Biochemist: The target is a phosphopantetheine-binding protein from Herbaspirillum: MEWINIINEVVPYTMGGARNGVKLTGEEESFYDVGLDSLDVAALSVYLCEVLAVPPSVERNGDLGNIADMIAFLDQHAVRRNLTVPQIRALLD

The starting antibody Fv, numbered sequentially along each chain, is: VH: QVQLVQSGAEVKKPGSSVKVSCKASGGTFSNFLIIWVRQAPGQGLEWMGRIIPLFGTTNYAQKFQGRVTITADKSTTTAYMELSSLRSEDTAVYYCARYDLRSKEGILQDWGQGTLVTVSS VL: DIQMTQSPSTLSASVGDRVTITCRASQSVRSSLAWYQQKPGKAPKLLIYKASNLKSGVPSRFSGSGSGTEFTLTISSLQPDDFATYYCQQYDSTPGTFGQGTKLEIK

Folding the sequences together gives this model.
């Protein structure tokens, strides 16, 4: 649930997230099903890793288009965890 | 301005491997998505695979799965594509291209100059 | 994989003509469709992204339209510099497949 809130703050920085007004409830299975394309998912993964200071040495398989897979990845690897909305925006703006 | 400079043309024998480099200058490499595309003589563009250099994550077209390996070296801002078990139909110009995943002005895309790989006995 | 089919394969036209090239996807790609121009011996050049957005620096005589499975690239008044091969590419999903190309030749 916490990860969904962070994702919802970050997703509007993607082209597809902004254009489609994407906001997750937590029940969705795939970012592709809510209007993100392959470039949006790639961008979202980079943004989340930058915001959460995921170490650059971490590797992952696939594109993390499955939302549960993204959440599990962030839960395992995020270093910066107590962000406020203004802090997230400052890192992305 | 981002420039992608690829390694020079190569002539290879069937059954061997080739590794093409793609050096980026300018921009922020950790924000890139890099794709590899090839074009056989007189033919169209064929997507081979991609990498997000920040984390080394890759996706390959099924046709090349098991034969292609795409890597990136963040310290040298260079991506690599290696194709093994070469056959004559692998004769093509190989391109790298990058997207800037942090662009606020739509899609920023730059292409390398291409690398001719000729596979002949 | 999503197959992209372009038509026509070859198009002959004169300077000043309005030309239309079509691209059909085997399943919906929504609006995640790009158009490229390629001249012999050169890398492809992005013209249009997201079906209808003109890349910065591309002349306004180029336009794109469509969504779902059918897309068009239009050149409103053909110039000598426009004789090239044009490719569509979907990037809705991976692999980001290309159409087979449309060669635009001088009549």
């Amino acid at each position: 649930m916490e990860w969904i809130n962070i994702i919802n703050e970050v997703v509007p920085y993607t082209m597809g997230g902004a254009r489609n007004g994407v906001k997750l409830t937590g029940e969705e299975e795939s970012f592709y099903d809510v209007g993100l394309d392959s470039l949006d998912v790639a961008a979202l993964s980079v943004y989340l890793c930058e915001v959460l200071a995921v170490p650059p040495s971490v590797e992952r398989n696939g594109d993390l288009g499955n939302i549960a897979d993204m959440i599990a990845f962030l839960d395992q690897h995020a270093v910066r965890r107590n962000l406020t909305v203004p802090q997230i925006r400052a890192l992305l703006d | 301005q981002v420039q992608l400079v690829q390694s020079g043309a190569e002539v290879k024998k069937p059954g061997s491997s080739v590794k093409v480099s793609c050096k980026a200058s300018g921009g922020t490499f950790s924000n890139f998505l890099i794709i590899w595309v090839r074009q056989a003589p007189g033919q169209g563009l064929e997507w081979m695979g991609r990498i997000i250099p920040l984390f080394g994550t890759t996706n390959y077209a099924q046709k090349f799965q098991g034969r292609v390996t795409i890597t990136a070296d963040k310290s040298t801002t260079t991506a690599y594509m290696e194709l093994s078990s070469l056959r004559s139909e692998d004769t093509a110009v190989y391109y790298c291209a990058r997207y800037d995943l942090r662009s606020k002005e739509g899609i920023l895309q730059d292409w390398g100059q291409g690398t001719l790989v000729t596979v002949s006995s | 994989d999503i197959q992209m089919t372009q038509s026509p394969s070859t198009l002959s036209a004169s300077v000043g003509d309005r030309v239309t090239i079509t691209c059909r996807a085997s399943q919906s790609v929504r609006s995640s469709l790009a158009w490229y121009q390629q001249k012999p011996g050169k890398a492809p050049k992005l013209l249009i992204y997201k079906a209808s957005n003109l890349k910065s620096g591309v002349p306004s005589r180029f336009s794109g339209s469509g969504s779902g499975t059918e897309f068009t690239l239009t050149i409103s008044s053909l110039q000598p510099d426009d004789f090239a091969t044009y490719y569509c590419q979907q990037y809705d999903s991976t692999p980001g497949t290309f159409g087979q190309g449309t060669k635009l030749e001088i009549k």

Where does it sit?

Structural biologist: The heavy chain covers a largely nonpolar helical surface around target L39, A42 and V46, reaching E50 and R60. The light chain meets target Y32, D37 and S38. All structures and outcomes here are computed, with each substitution's effect inferred from a predicted interface rather than measured. Each mutant is built on the reference, the best design so far, and compared with it.

Biochemist: What does heavy-chain Y99E do?

Structural biologist: This CDR-H3 tyrosine rests against target L39. Predicted binding is reduced. Glutamate finds no lasting partner and the antibody shifts, probably because a charged group is a poor neighbour for leucine.

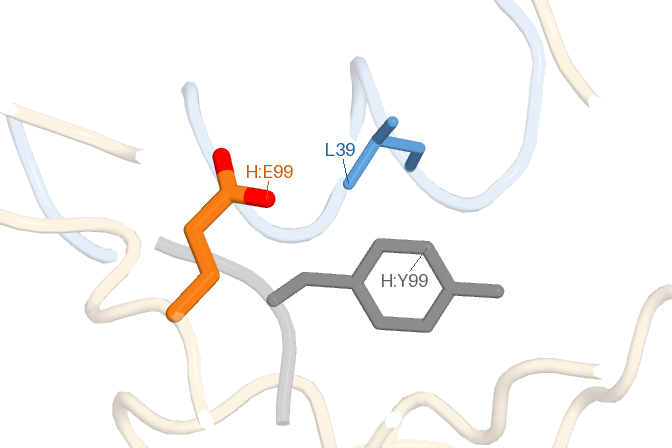
Heavy-chain Y99E beside target L39, with the old side chain gray, the new one orange and target residues blue. These views use one predicted model apiece and draw its polar contacts as dashes; a bond that most other predictions lack is treated as absent in the text.

Biochemist: And heavy-chain L33I/T57Q?

Structural biologist: L33 in CDR-H1 grazes target L39 and A42, while T57 in CDR-H2 lies against target R60. The pair reduces predicted binding. Isoleucine meets target L39 and glutamine meets S38, but the antibody moves and CDR-H2 loses contacts with target A42, V46 and C49. That lost hydrophobic packing may outweigh the gains.

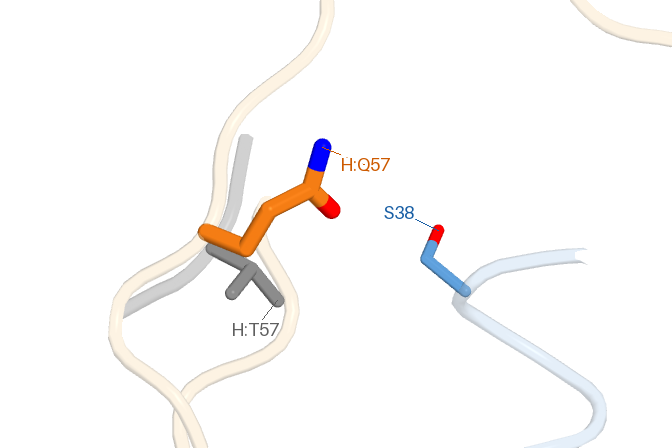
Heavy-chain T57Q near target S38, with the old binder laid onto the new pose.

Biochemist: What about heavy-chain I52L/S103A?

Structural biologist: I52 in CDR-H2 touches target A42; S103 in CDR-H3 has no regular partner. Predicted binding is reduced here too. Leucine reaches target A42 and V46 and alanine stays free, while light-chain contacts with target G35, M15 and S38 drop away. This mutant cannot separate the two substitutions' effects.

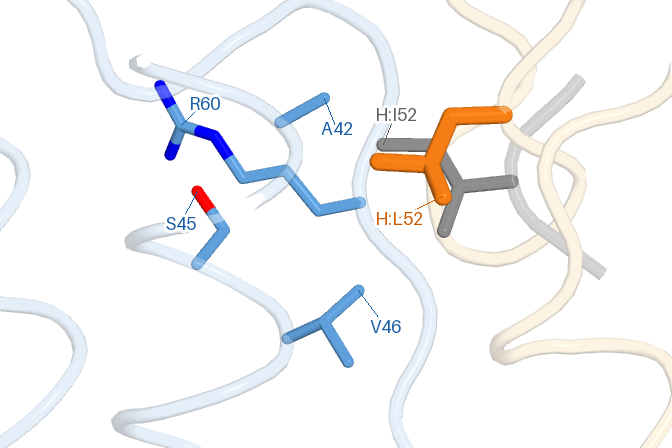
Heavy-chain I52L with target A42, S45, V46 and R60.

Biochemist: How does heavy-chain L108D/light-chain D92Y fare?

Structural biologist: L108 in CDR-H3 makes no lasting target contact, and D92 in CDR-L3 shares a backbone hydrogen bond with target S38. Predicted binding is improved, making this the reference. Tyrosine keeps that bond, lies against target Y32 and D37, and hydrogen-bonds to the Y32 backbone. Added packing or removal of a negative charge beside target D37 could help, although heavy-chain D108, still without a partner, might act indirectly.

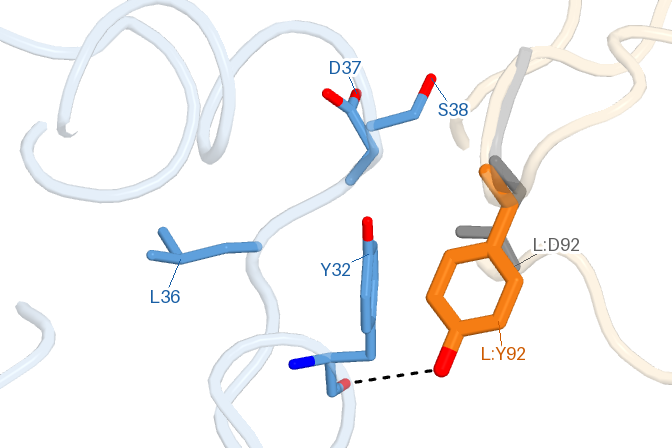
Light-chain D92Y with target Y32, L36, D37 and S38.

Biochemist: And heavy-chain T28I?

Structural biologist: This CDR-H1 threonine does not engage the target, and predicted binding is unchanged. Isoleucine is also out of reach, so the reference stays.

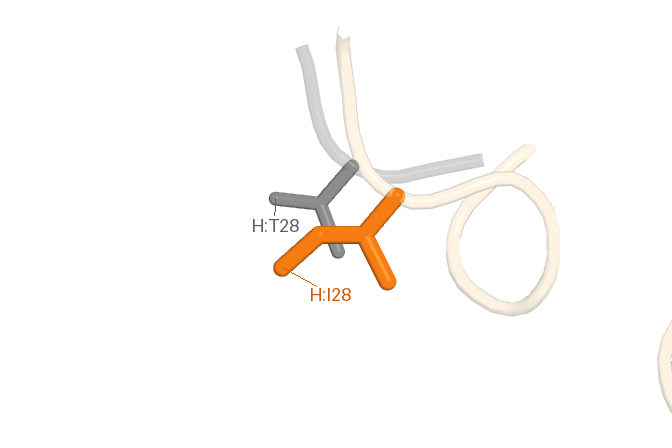
Heavy-chain T28I, with no target residue close enough to draw.

Biochemist: What happens with heavy-chain Y99K?

Structural biologist: Again the tyrosine's partner is target L39. With lysine, predicted binding is reduced. It still touches L39, so contact alone seems insufficient: a broad, uncharged ring probably covers leucine better than either charged replacement.

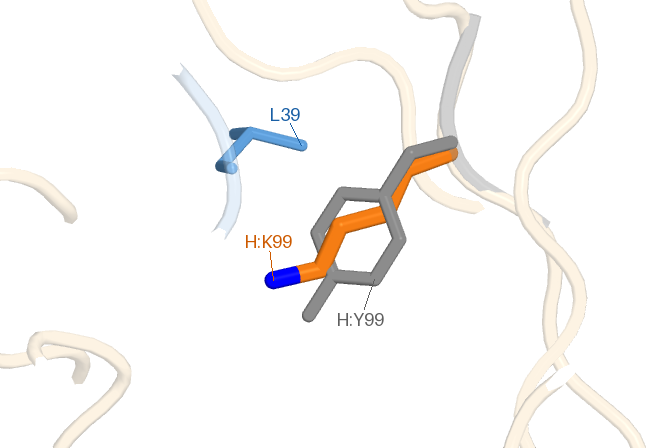
Heavy-chain Y99K beside target L39.

Biochemist: What of heavy-chain R102K/light-chain P95V?

Structural biologist: R102 in CDR-H3 lies on target Y47, forms a salt bridge with E50 and hydrogen-bonds to the L92 backbone. P95 in CDR-L3 has no stable contact. This mutant improves predicted binding and becomes the reference.

Lysine retains target Y47 and E50 but releases L92, and valine gains no partner. Nearby, the light-chain S93 backbone bonds to target S38 and light-chain T94 meets target D63, while heavy-chain L101 and light-chain Y91 each lose a hydrogen bond. Removing proline may let CDR-L3 settle differently, but neither substitution can take sole credit.

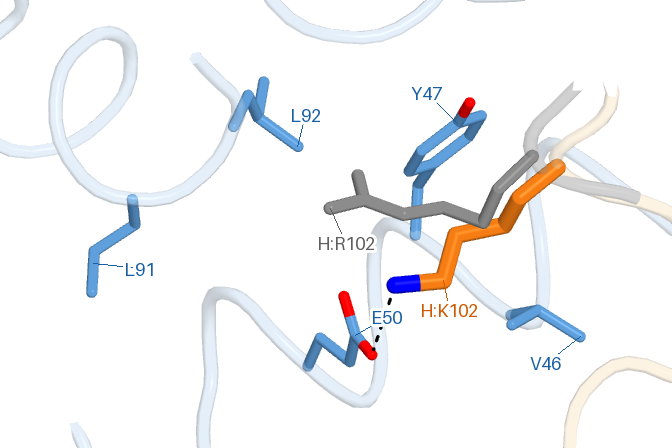
Heavy-chain R102K with target V46, Y47, E50, L91 and L92.

Biochemist: And heavy-chain S30D?

Structural biologist: The CDR-H1 serine only brushes target V46. There is no appreciable change in predicted binding. Aspartate is just as peripheral and is not kept.

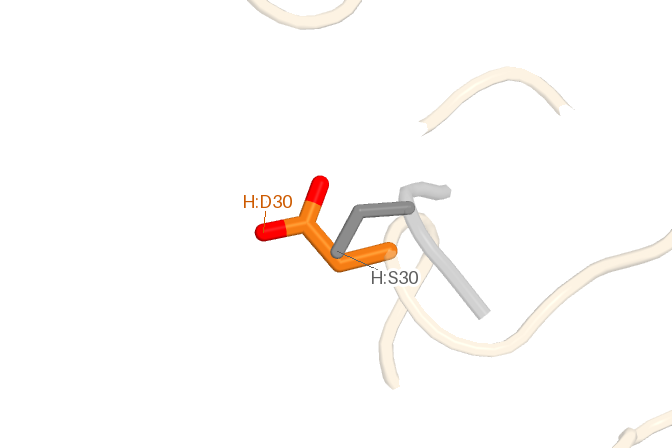
Heavy-chain S30D, with no target residue near enough to show.

Biochemist: What does heavy-chain R50L/light-chain S31D do?

Structural biologist: R50 in CDR-H2 skims target S38 and D63; S31 in CDR-L1 has no settled contact. Predicted binding is unchanged, and so is the reference. Leucine disengages, while aspartate forms a salt bridge with target R19. Contacts come and go elsewhere, so gains and losses may cancel.

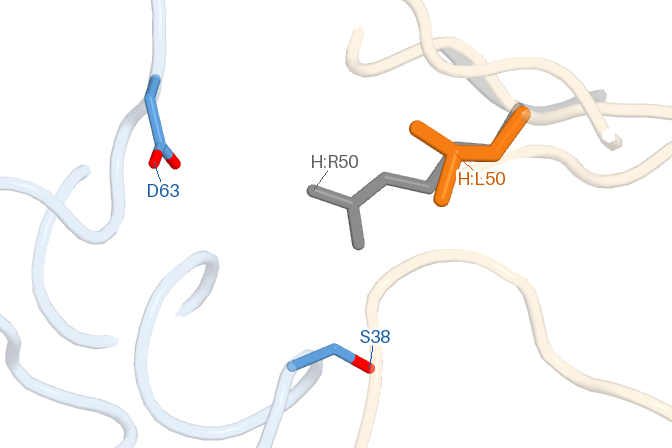
Heavy-chain R50L with target S38 and D63.

Biochemist: How about light-chain Y92F/S93G?

Structural biologist: Both residues bond to target S38 through their backbones, and Y92 also touches target D37 and bonds to the Y32 backbone. Predicted binding holds level, so neither is adopted. Phenylalanine loses the hydroxyl's bond but rests against target Y32 and D37. Both S38 bonds survive, as suits interactions made by the main chain.

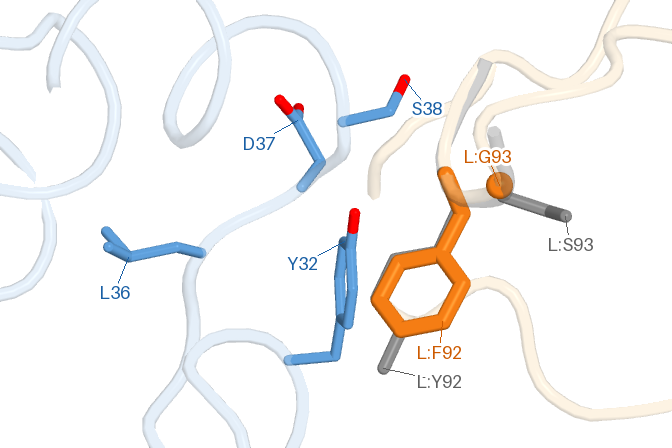
Light-chain Y92F/S93G with target Y32, L36, D37 and S38.

Biochemist: And light-chain S32I/Y91Q?

Structural biologist: S32 in CDR-L1 hydrogen-bonds to target D37. Y91 in CDR-L3 covers target D37 and L39, with its backbone bonded to S38. Predicted binding is sharply reduced. Isoleucine touches D37 but cannot replace serine's bond, and glutamine keeps only the backbone bond. Crowding a carboxylate with a nonpolar group and removing the ring are both plausible costs, though their shares are unknown.

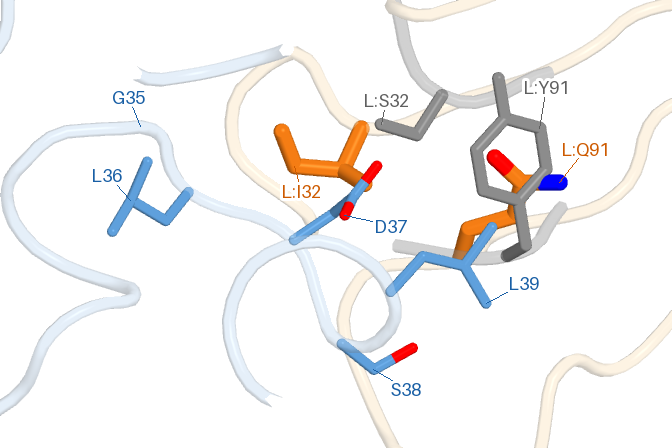
Light-chain S32I/Y91Q with target G35, L36, D37, S38 and L39.

Biochemist: What about heavy-chain I52L alone?

Structural biologist: Isoleucine still sits against target A42. This time predicted binding is improved, giving a new reference. Leucine itself only grazes target A42 and V46, but heavy-chain L54 gains target S45 and C49, and heavy-chain F55 gains target E59, despite lost contacts with target R60 and D63 elsewhere. Moving the side-chain branch away from the backbone may seat CDR-H2 better. The earlier result could reflect heavy-chain S103A or the different background.

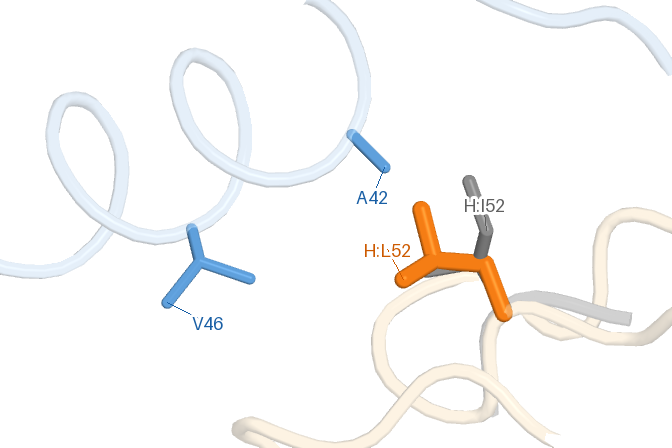
Heavy-chain I52L with target A42 and V46.

Biochemist: What happens with heavy-chain K102R/light-chain R30G?

Structural biologist: K102 lies along target V46 and Y47 and pairs with E50, while R30 in CDR-L1 bonds to the target Y32 backbone. The pair leaves predicted binding unchanged and is not retained. Arginine keeps the salt bridge and bonds to the backbones of target L91 and L92; glycine loses contact. Either the effects offset each other or both are small.

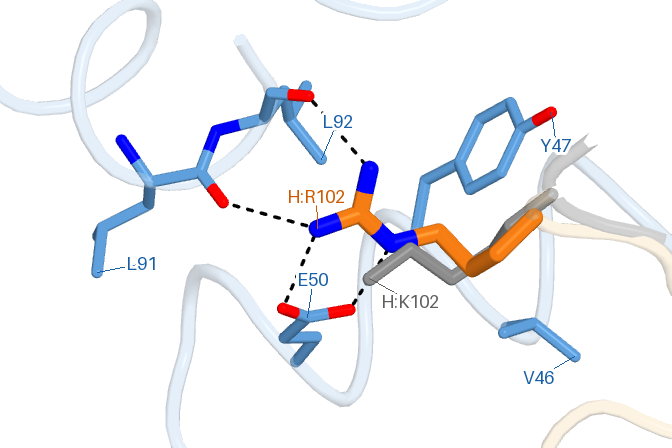
Heavy-chain K102R with target V46, Y47, E50, L91 and L92.

Biochemist: And light-chain Y92I?

Structural biologist: The tyrosine contacts target Y32, D37 and S38. Predicted binding is unchanged, and the reference stands. Isoleucine keeps just the S38 backbone bond, while light-chain R30 regains a bond to the target L36 backbone. The ring seems dispensable, so the earlier gain may owe more to losing aspartate here or to heavy-chain L108D.

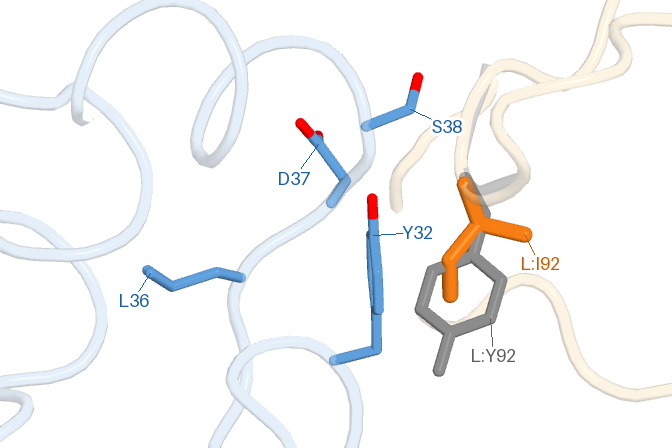
Light-chain Y92I with target Y32, L36, D37 and S38.

Biochemist: How does heavy-chain S30T/light-chain Y92F fare?

Structural biologist: S30 brushes target V46, and Y92 again meets target Y32, D37 and S38. Predicted binding stays about the same, so neither carries forward. Threonine remains marginal, and phenylalanine keeps D37 and S38, again suggesting that the hydroxyl adds little.

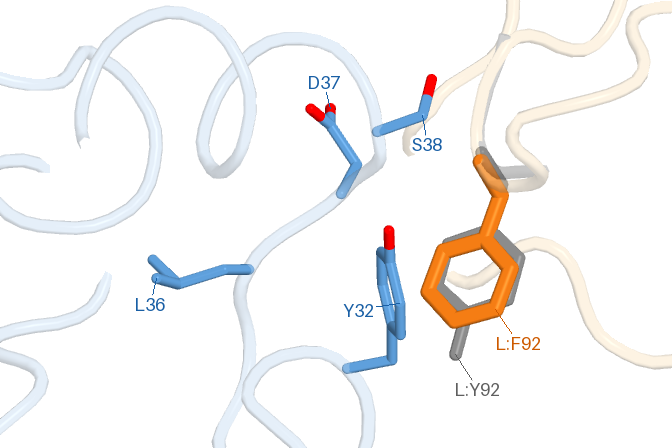
Light-chain Y92F with target Y32, L36, D37 and S38.

Biochemist: And heavy-chain R50V?

Structural biologist: Arginine now only skims target S38. Replacing it leaves predicted binding unchanged. Valine has no lasting contact and is not kept; heavy-chain T57 trades target G62 for L64, and heavy-chain F55 loses target E59. The arginine apparently contributes little.

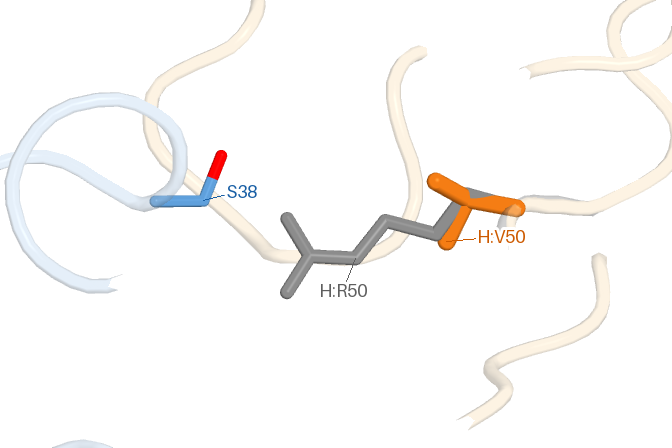
Heavy-chain R50V near target S38.

Biochemist: Which design is best overall?

Structural biologist: The one carrying heavy-chain I52L/R102K/L108D and light-chain D92Y/P95V: VH: QVQLVQSGAEVKKPGSSVKVSCKASGGTFSNFLIIWVRQAPGQGLEWMGRILPLFGTTNYAQKFQGRVTITADKSTTTAYMELSSLRSEDTAVYYCARYDLKSKEGIDQDWGQGTLVTVSS VL: DIQMTQSPSTLSASVGDRVTITCRASQSVRSSLAWYQQKPGKAPKLLIYKASNLKSGVPSRFSGSGSGTEFTLTISSLQPDDFATYYCQQYYSTVGTFGQGTKLEIK

Its predicted binding is greatly improved over the start, and its interface is modelled with confidence.

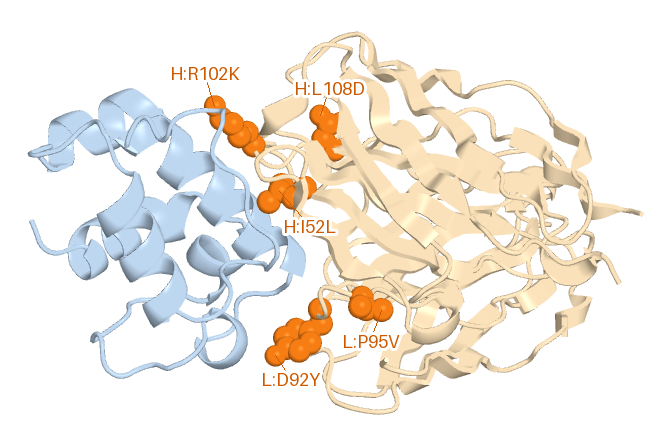
The final complex, with the target pale blue, the binder pale orange and side chains that differ from the start as orange spheres.

Biochemist: So what does this target want from a binder?

Structural biologist: Around target D37 to L39, the predictions favor a small hydrogen-bond donor at light-chain 32 and aromatic rings at light-chain 91 and heavy-chain 99, although the light-chain pair is only tested together. Light-chain K50 balances the charge of target D37, and the CDR-L3 backbone holds target S38. Light-chain 92 accepts tyrosine, phenylalanine or isoleucine, all bulky and uncharged.

Along target A42 to C49, they favor hydrophobic packing by heavy-chain L54, F55 and L101, supported by leucine at heavy-chain 52, with a positive side chain at heavy-chain 102 facing target E50.

They argue against charge at heavy-chain 99, against replacing light-chain S32 and Y91 together, and against substitutions that pull CDR-H2 off the helix. The substitutions tried at heavy-chain 28, 30 and 50 offer no predicted gain.